User: The target is an Lrp/AsnC family transcriptional regulator from a Candidatus Bathyarchaeota archaeon.

Target sequence: MTYGCVLINVSNGKVAQVLEKVKKIDGVIDAFECFGRFDIVVLIQTSDISELAMLTAEINSIDGVDKTETLVAS

Starting nanobody, numbered sequentially: QVQLVESGGGMVQPGGSLRLSCAASGFSISKYIMSWVRRAPGKGPEWVSTIMDENDYTNYADSVKGRFTISRDNAKNTLYLQMNSLKPEDTALYYCAALSETYLSFHWGQGTQVTVSS

Backbone model:
């Protein structure tokens, strides 16, 4: 089991749309808005790091996502 | 060495209360977004609650709103989850998680078991 998160910056006005889409992706525990360097935090569990990378690519493809940073739990 | 250690779990009757603790070492929780996540038997993980690093803004899953309260004591470097009006559906292994946007670090605890049954 791999625990991780994806930090997301979104285009202005797209936070709600991206939140709704990421919550539906398999492997996403949940997502919530944050008000720091990034706009959204996505909490993730996958079977391995390869699945986490694939999930990150899926998130990057969502309309409104400008930038992501993926972190693996230590 | 970074570590998160959850405690305070146990067996409790429906309607009862428990307070979970998550003691952090190796970093200051005041600089971290802190969350509780739970895993019920045979199910995937479910987010429960988050407390923000800057303003202590809190948010809750709909299933626990009004019953659970997240808080922290920065002087003791400890996160808490007060759980009231417990239901059998709250039976799970409860984990705490810590995220820093500044340090780009993410830490996950080992969990504490909560069992709600008659």
């Amino acid at each position: 089991m791999t625990y991780g998160c994806v930090l997301i910056n979104v285009s202005n006005g797209k936070v709600a749309q991206v939140l709704e889409k990421v919550k539906k992706i398999d492997g996403v525990i949940d997502a919530f808005e944050c008000f720091g360097r990034f706009d959204i935090v996505v909490l993730i569990q996958t079977s391995d790091i390869s699945e986490l990378a694939m999930l990150t690519a899926e998130i990057n493809s969502i309309d409104g996502v400008d930038k992501t940073e993926t972190l693996v739990a230590s | 060495q970074v570590q998160l250690v959850e405690s305070g779990g146990g067996m409790v009757q429906p309607g009862g209360s428990l307070r979970l603790s998550c003691a952090a070492s190796g970093f200051s929780i005041s600089k971290y977004i802190m969350s509780w996540v739970r895993r019920a038997p045979g199910k995937g993980p479910e987010w429960v609650s988050t407390i923000m690093d800057e303003n202590d803004y809190t948010n809750y899953a709909d299933s626990v709103k009004g019953r659970f309260t997240i808080s922290r004591d920065n002087a003791k470097n400890t996160l808490y989850l007060q759980m009231n009006s417990l239901k059998p559906e709250d039976t799970a292994l409860y984990y705490c998680a810590a995220l820093s946007e500044t340090y780009l670090s993410f830490h996950w605890g080992q969990g504490t078991q909560v069992t709600v049954s008659s």

Advisor: Every structure and outcome here is a computed prediction, with no lab measurement behind it.

User: Does mutating the binder's Asn55 to Pro reduce its affinity for the target?

Advisor: No, predicted affinity increases, and Pro55 enters the baseline, the best design so far. Neither residue at this CDR2 position keeps a contact with the target, so contacts don't explain the gain.

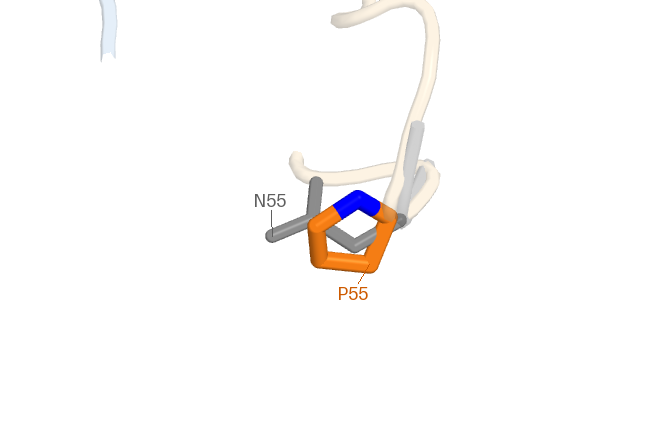
Asn55 to Pro, with the old side chain gray and the new one orange; target residues, blue in close-ups, are too distant to appear. Throughout, dashed lines are the polar contacts of just the one model drawn; the discussion ignores those that don't recur across predictions.

User: Is Glu101 to Trp with His107 to Thr an upgrade?

Advisor: No, it's a large predicted downgrade. In the baseline's CDR3, Glu101 lies against target Gly36 and Phe38 and hydrogen-bonds to Arg37 and Phe38, while His107 bonds to target Ser74. The variant cannot be placed reliably, and this round can't separate the two mutations.

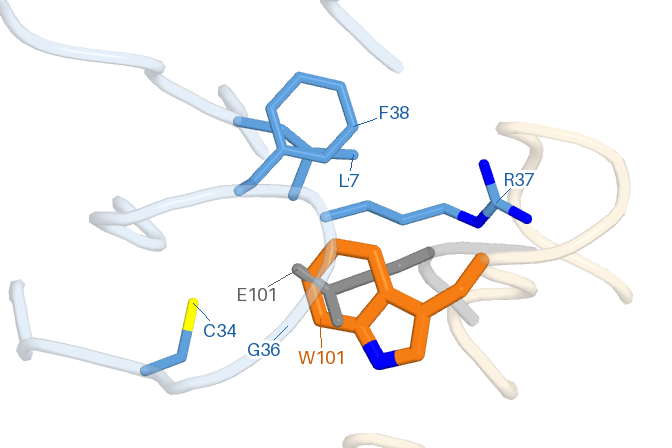
Glu101 to Trp, near target Gly36, Arg37 and Phe38.

User: Should Glu101 to Leu be considered a downgrade?

Advisor: Yes, it's a predicted downgrade. Leucine meets target Leu7 and Cys34 and keeps its backbone bond to Arg37, but loses the hydrogen bond to Phe38's backbone. Nonpolar contact apparently doesn't repay that loss.

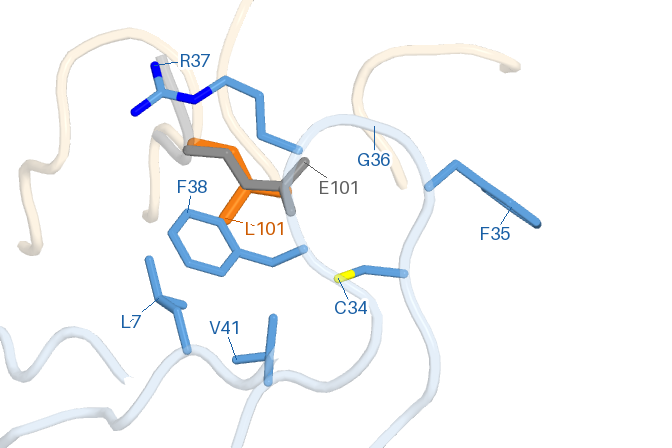
Glu101 to Leu, with target Leu7, Cys34, Arg37 and Phe38.

User: Does Leu99 to Val reduce affinity?

Advisor: No, modelled affinity rises, and Val99 is carried forward. In CDR3, leucine touches Cys5, Leu7 and Val41 on the target's strands. Valine keeps only Cys5, but binder Leu104 now reaches target Phe38, so the shorter side chain may let the loop settle differently.

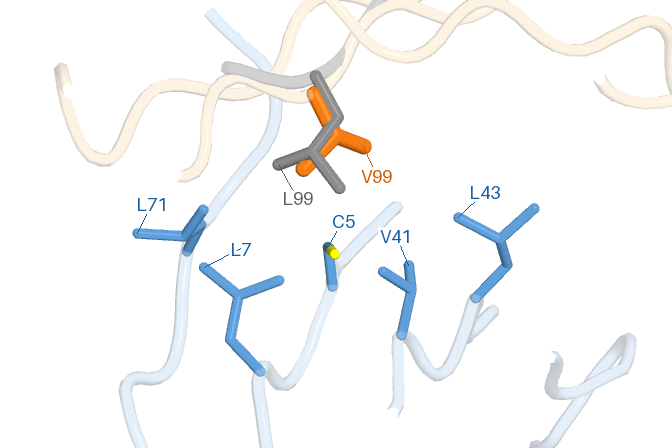
Leu99 to Val, beside target Cys5, Leu7 and Val41.

User: Is Ser35 to Arg with Val99 to Thr an upgrade?

Advisor: No, predicted binding is far worse. Ser35, in CDR1, only grazes target Phe32 and Leu43, whereas arginine meets Cys34. Binder position 99 trades target Cys5 for Leu71. Elsewhere, binder Trp108 gains target Leu43, but binder Ile33 loses Phe32 and binder Arg39 loses its bonds to target Tyr3 and Gln45, suggesting a shifted interface.

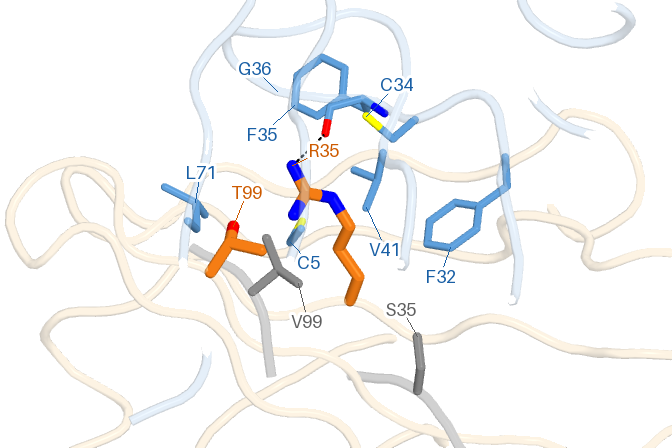
Ser35 to Arg and Val99 to Thr, with target Cys5, Phe32, Cys34 and Leu71.

User: Would His107 to Thr alone count as a downgrade?

Advisor: Yes, a large one in the predictions. Histidine hydrogen-bonds to Ser74, the target's last residue, and with threonine no dependable complex emerges. Threonine may be too short to reach. This mutation could account for the second round by itself.

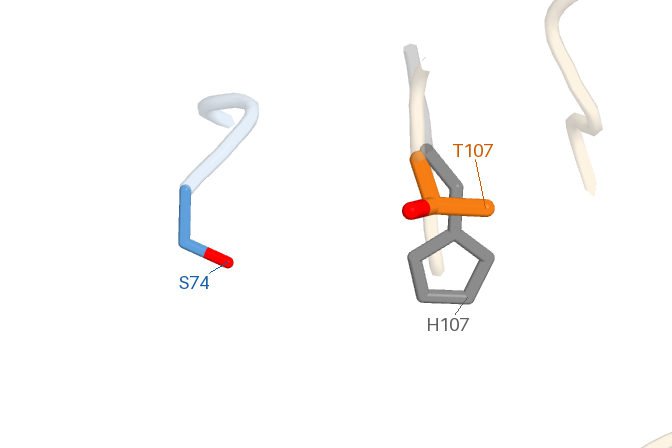
His107 to Thr, next to target Ser74.

User: Does Phe106 to Gly reduce affinity?

Advisor: Yes, predicted affinity falls sharply. This CDR3 ring covers target Tyr3, Gly4, Cys5, Leu43, Leu71 and Ala73, and its backbone pairs with Ser74's. With glycine the binder's placement is uncertain, probably because this largely nonpolar patch is left bare and the loop loosens.

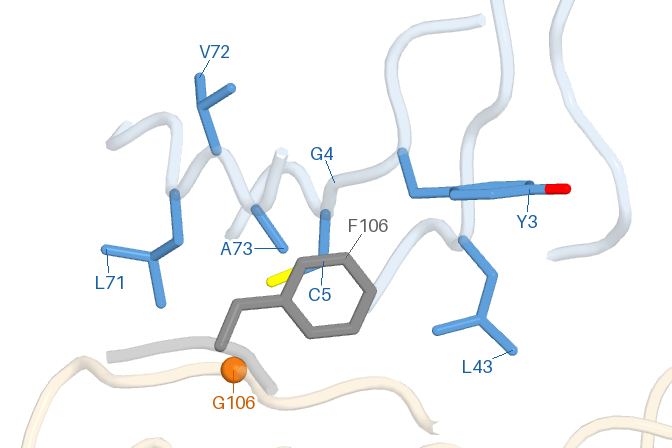
Phe106 to Gly, with target Tyr3, Cys5, Leu43 and Leu71.

User: Is Glu101 to Phe an upgrade over the baseline?

Advisor: No, it's a computed downgrade. The ring touches target Leu7, Cys34, Arg37, Phe38 and Val41, but cannot reproduce glutamate's hydrogen bonds to the Arg37 and Phe38 backbone. Binder Thr102 also loses its bond to Arg37. Here the target loop seems to prefer a hydrogen-bond acceptor.

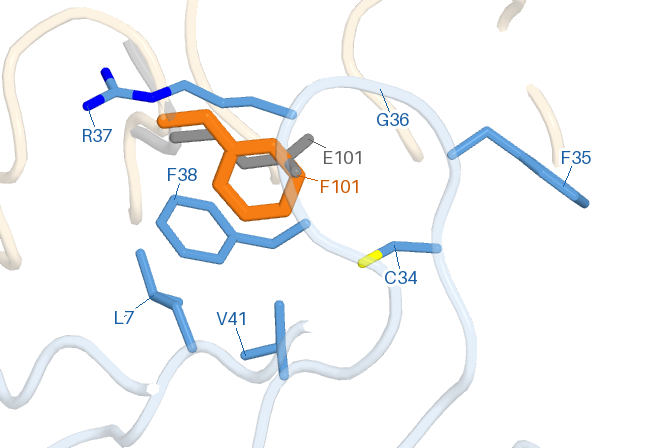
Glu101 to Phe, among target Leu7, Cys34, Arg37, Phe38 and Val41.

User: Should we consider Tyr57 to Thr with Thr102 to Asp a downgrade?

Advisor: Yes, predicted binding is much poorer. Tyr57, in CDR2, rests on target Phe35, and the backbone of Thr102, in CDR3, bonds to target Arg37. The variant has no trustworthy bound arrangement. Lost aromatic packing or the added charge could be responsible.

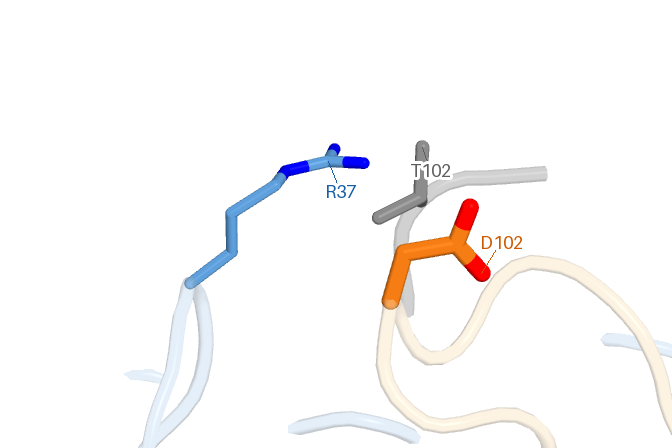
Thr102 to Asp, beside target Arg37.

User: Does Glu54 to Arg with Phe106 to Met reduce affinity?

Advisor: No, affinity is predicted to increase, and both join the baseline. Methionine, nonpolar and flexible, keeps target Gly4, Cys5, Ala73 and the Ser74 backbone bond, while giving up Tyr3, Leu43 and Leu71. Position 54, in CDR2, has no lasting contact either way. The contacts don't explain the gain, and neither mutation can be credited alone.

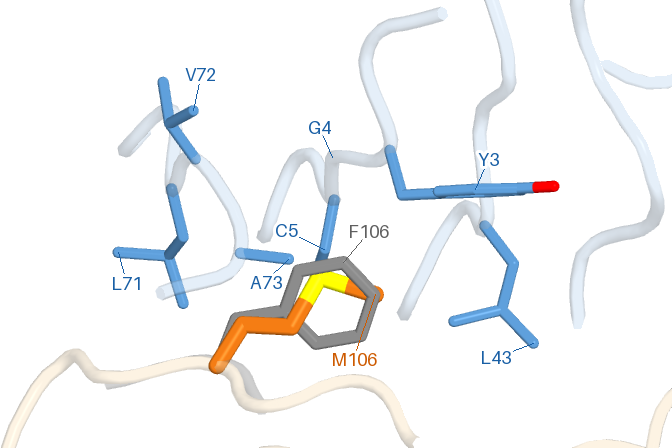
Phe106 to Met, with target Gly4, Cys5, Leu43 and Ala73.

User: Is Leu104 to Tyr an upgrade?

Advisor: No, it's a steep predicted downgrade. This CDR3 leucine leans on target Glu69, and tyrosine adds Leu7, Phe38 and Leu71. The extra contacts may come at the price of crowding or a partly buried hydroxyl.

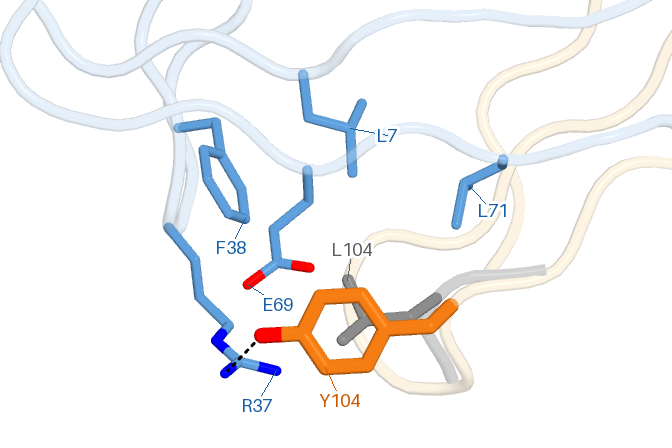
Leu104 to Tyr, among target Leu7, Phe38, Glu69 and Leu71.

User: Should Ser100 to Glu be counted as a downgrade?

Advisor: Yes, a large one, as modelled. This CDR3 serine just brushes target Leu7 and Leu71. Glutamate skims only Leu71, which binder Leu104 now touches too. These small changes explain little, though a charge may be unwelcome near those leucines.

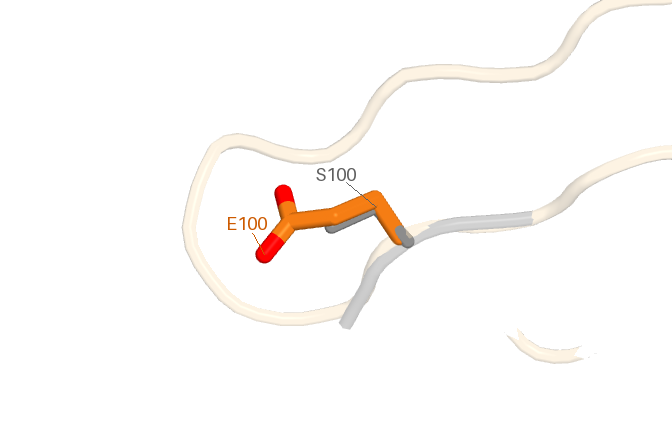
Ser100 to Glu, with no target residue near enough to draw.

User: Does Thr102 to Asp with Met106 to Phe reduce affinity?

Advisor: Yes, expected affinity drops greatly. The baseline residues bond through their backbones to target Arg37 and Ser74, while the variant cannot be positioned with confidence. Earlier baselines tolerate Phe106, so suspicion falls on Asp102, though it is not tested alone.

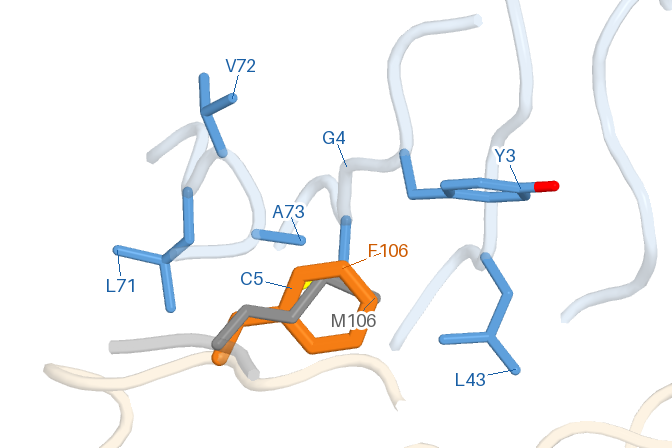
Met106 to Phe, near target Gly4, Cys5 and Ala73.

User: Is Ser100 to Trp with Glu101 to Met an upgrade?

Advisor: No, it's a major downgrade in predicted binding. Tryptophan finds no stable contact despite its size. Methionine keeps target Gly36 and Phe38 and adds Leu7 and Cys34, but the hydrogen bonds to Arg37 and Phe38 disappear. Either mutation could contribute.

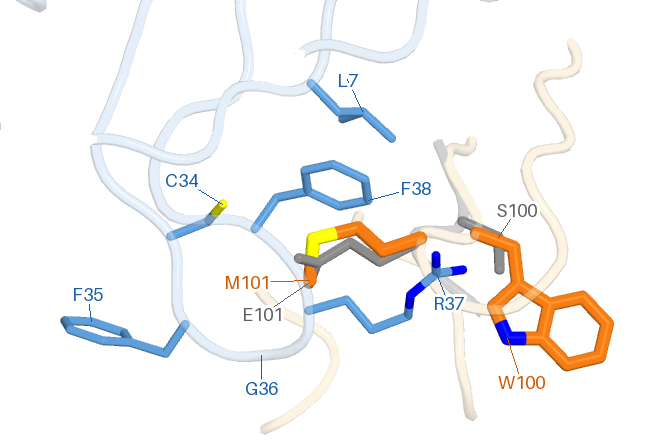
Ser100 to Trp and Glu101 to Met, with target Leu7, Cys34, Arg37 and Phe38.

User: Would Glu101 to Leu with Met106 to Phe be a downgrade?

Advisor: No, it's essentially a lateral move in the predictions, and the baseline stays. Leucine gives up glutamate's hydrogen bonds and lies against target Leu7, Cys34 and Phe38, while phenylalanine regains Tyr3, Leu43 and Leu71. Since Leu101 loses ground in the third round, its cost seems to depend on the rest of the binder.

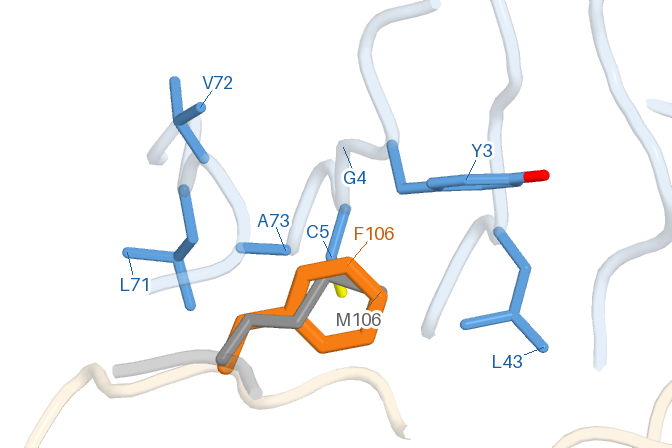
Met106 to Phe, with target Tyr3, Leu43 and Leu71.

User: Does Met106 to Asp reduce affinity?

Advisor: Yes, computed affinity falls a long way. Methionine covers target Gly4, Cys5 and Ala73, and aspartate yields no reliable complex. Burying a short, charged side chain on that patch is probably costly.

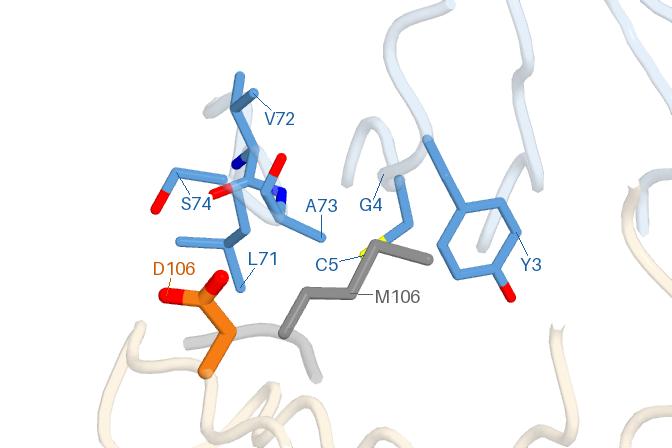
Met106 to Asp, near target Gly4, Cys5, Ala73 and Ser74.

User: Is Leu104 to Phe an upgrade?

Advisor: No, it's a predicted downgrade, though milder than tyrosine. Both rings add target Leu7, Phe38 and Leu71 to the Glu69 contact, suggesting that aromatic bulk fits poorly and the hydroxyl adds a further penalty.

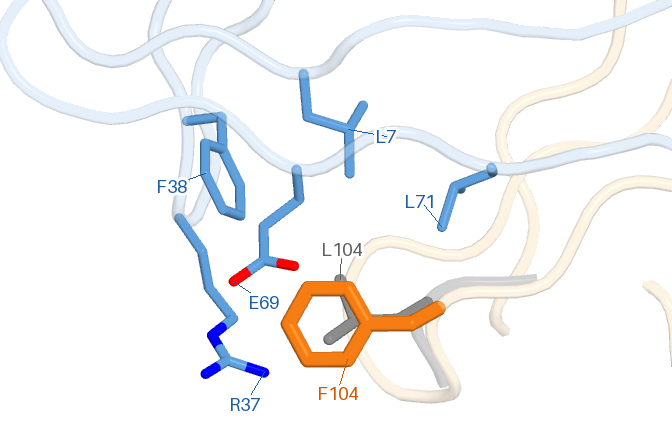
Leu104 to Phe, among target Leu7, Phe38, Glu69 and Leu71.

User: Should Ser100 to Ile be considered a downgrade?

Advisor: Yes, predicted binding is far weaker. Serine only grazes target Leu7 and Leu71, yet isoleucine leaves the binding arrangement uncertain. Charged and nonpolar replacements both fare badly, so the loop may need serine's small size.

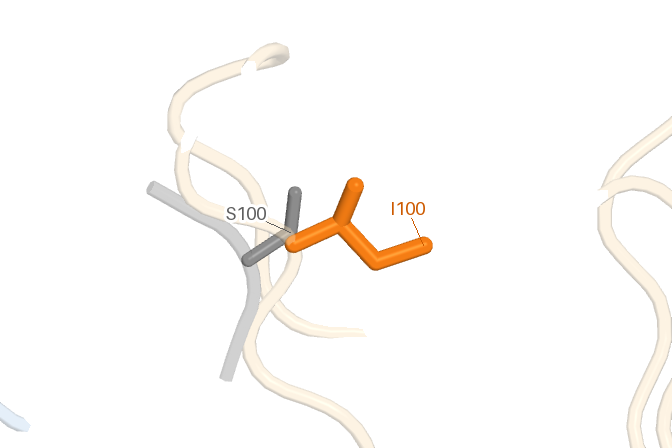
Ser100 to Ile, with no target residue close enough to show.

User: Which design comes out best overall?

Advisor: The one combining Glu54 to Arg, Asn55 to Pro, Leu99 to Val and Phe106 to Met. Its predicted binding is far better than the starting design's, and its interface is confidently modelled.

Final sequence: QVQLVESGGGMVQPGGSLRLSCAASGFSISKYIMSWVRRAPGKGPEWVSTIMDRPDYTNYADSVKGRFTISRDNAKNTLYLQMNSLKPEDTALYYCAAVSETYLSMHWGQGTQVTVSS

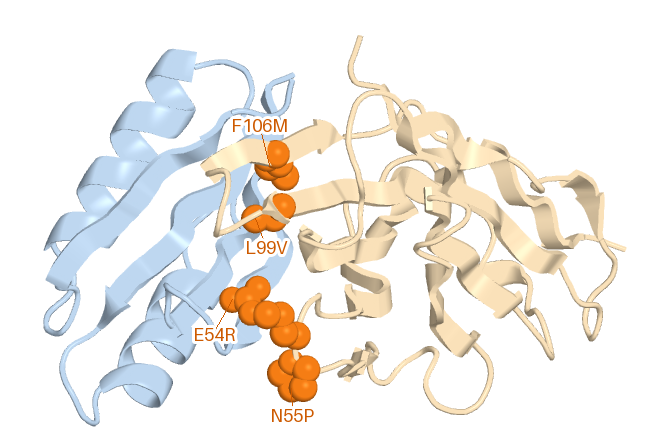
The final complex, with the target pale blue, the binder pale orange and the changed side chains as orange spheres.

User: What does this target want from a binder?

Advisor: The predictions favor a CDR3 that lays moderately sized nonpolar side chains on the target's strands: Val99 on Cys5, Leu104 on Glu69, and Met106 over Gly4, Cys5 and neighboring Ala73, where phenylalanine also serves. They favor hydrogen bonds to the target's loops too, from Glu101 to the Arg37 and Phe38 backbone, from Thr102's backbone to Arg37, and from His107 to Ser74.

Outside CDR3, binder Ile33, Thr50 and Met52 gather on target Phe32. Framework Arg39 bonds to target Tyr3 and Gln45, with binder Pro45, Trp47 and Trp108 adding packing, though no round mutates these positions. Binder Pro55 helps without a steady contact.

The predictions disfavor larger residues at binder position 100, rings at 104, glycine or aspartate at 106, threonine at 107 and probably aspartate at 102. Nonpolar replacements for Glu101 at best break even, even when they touch more of the target.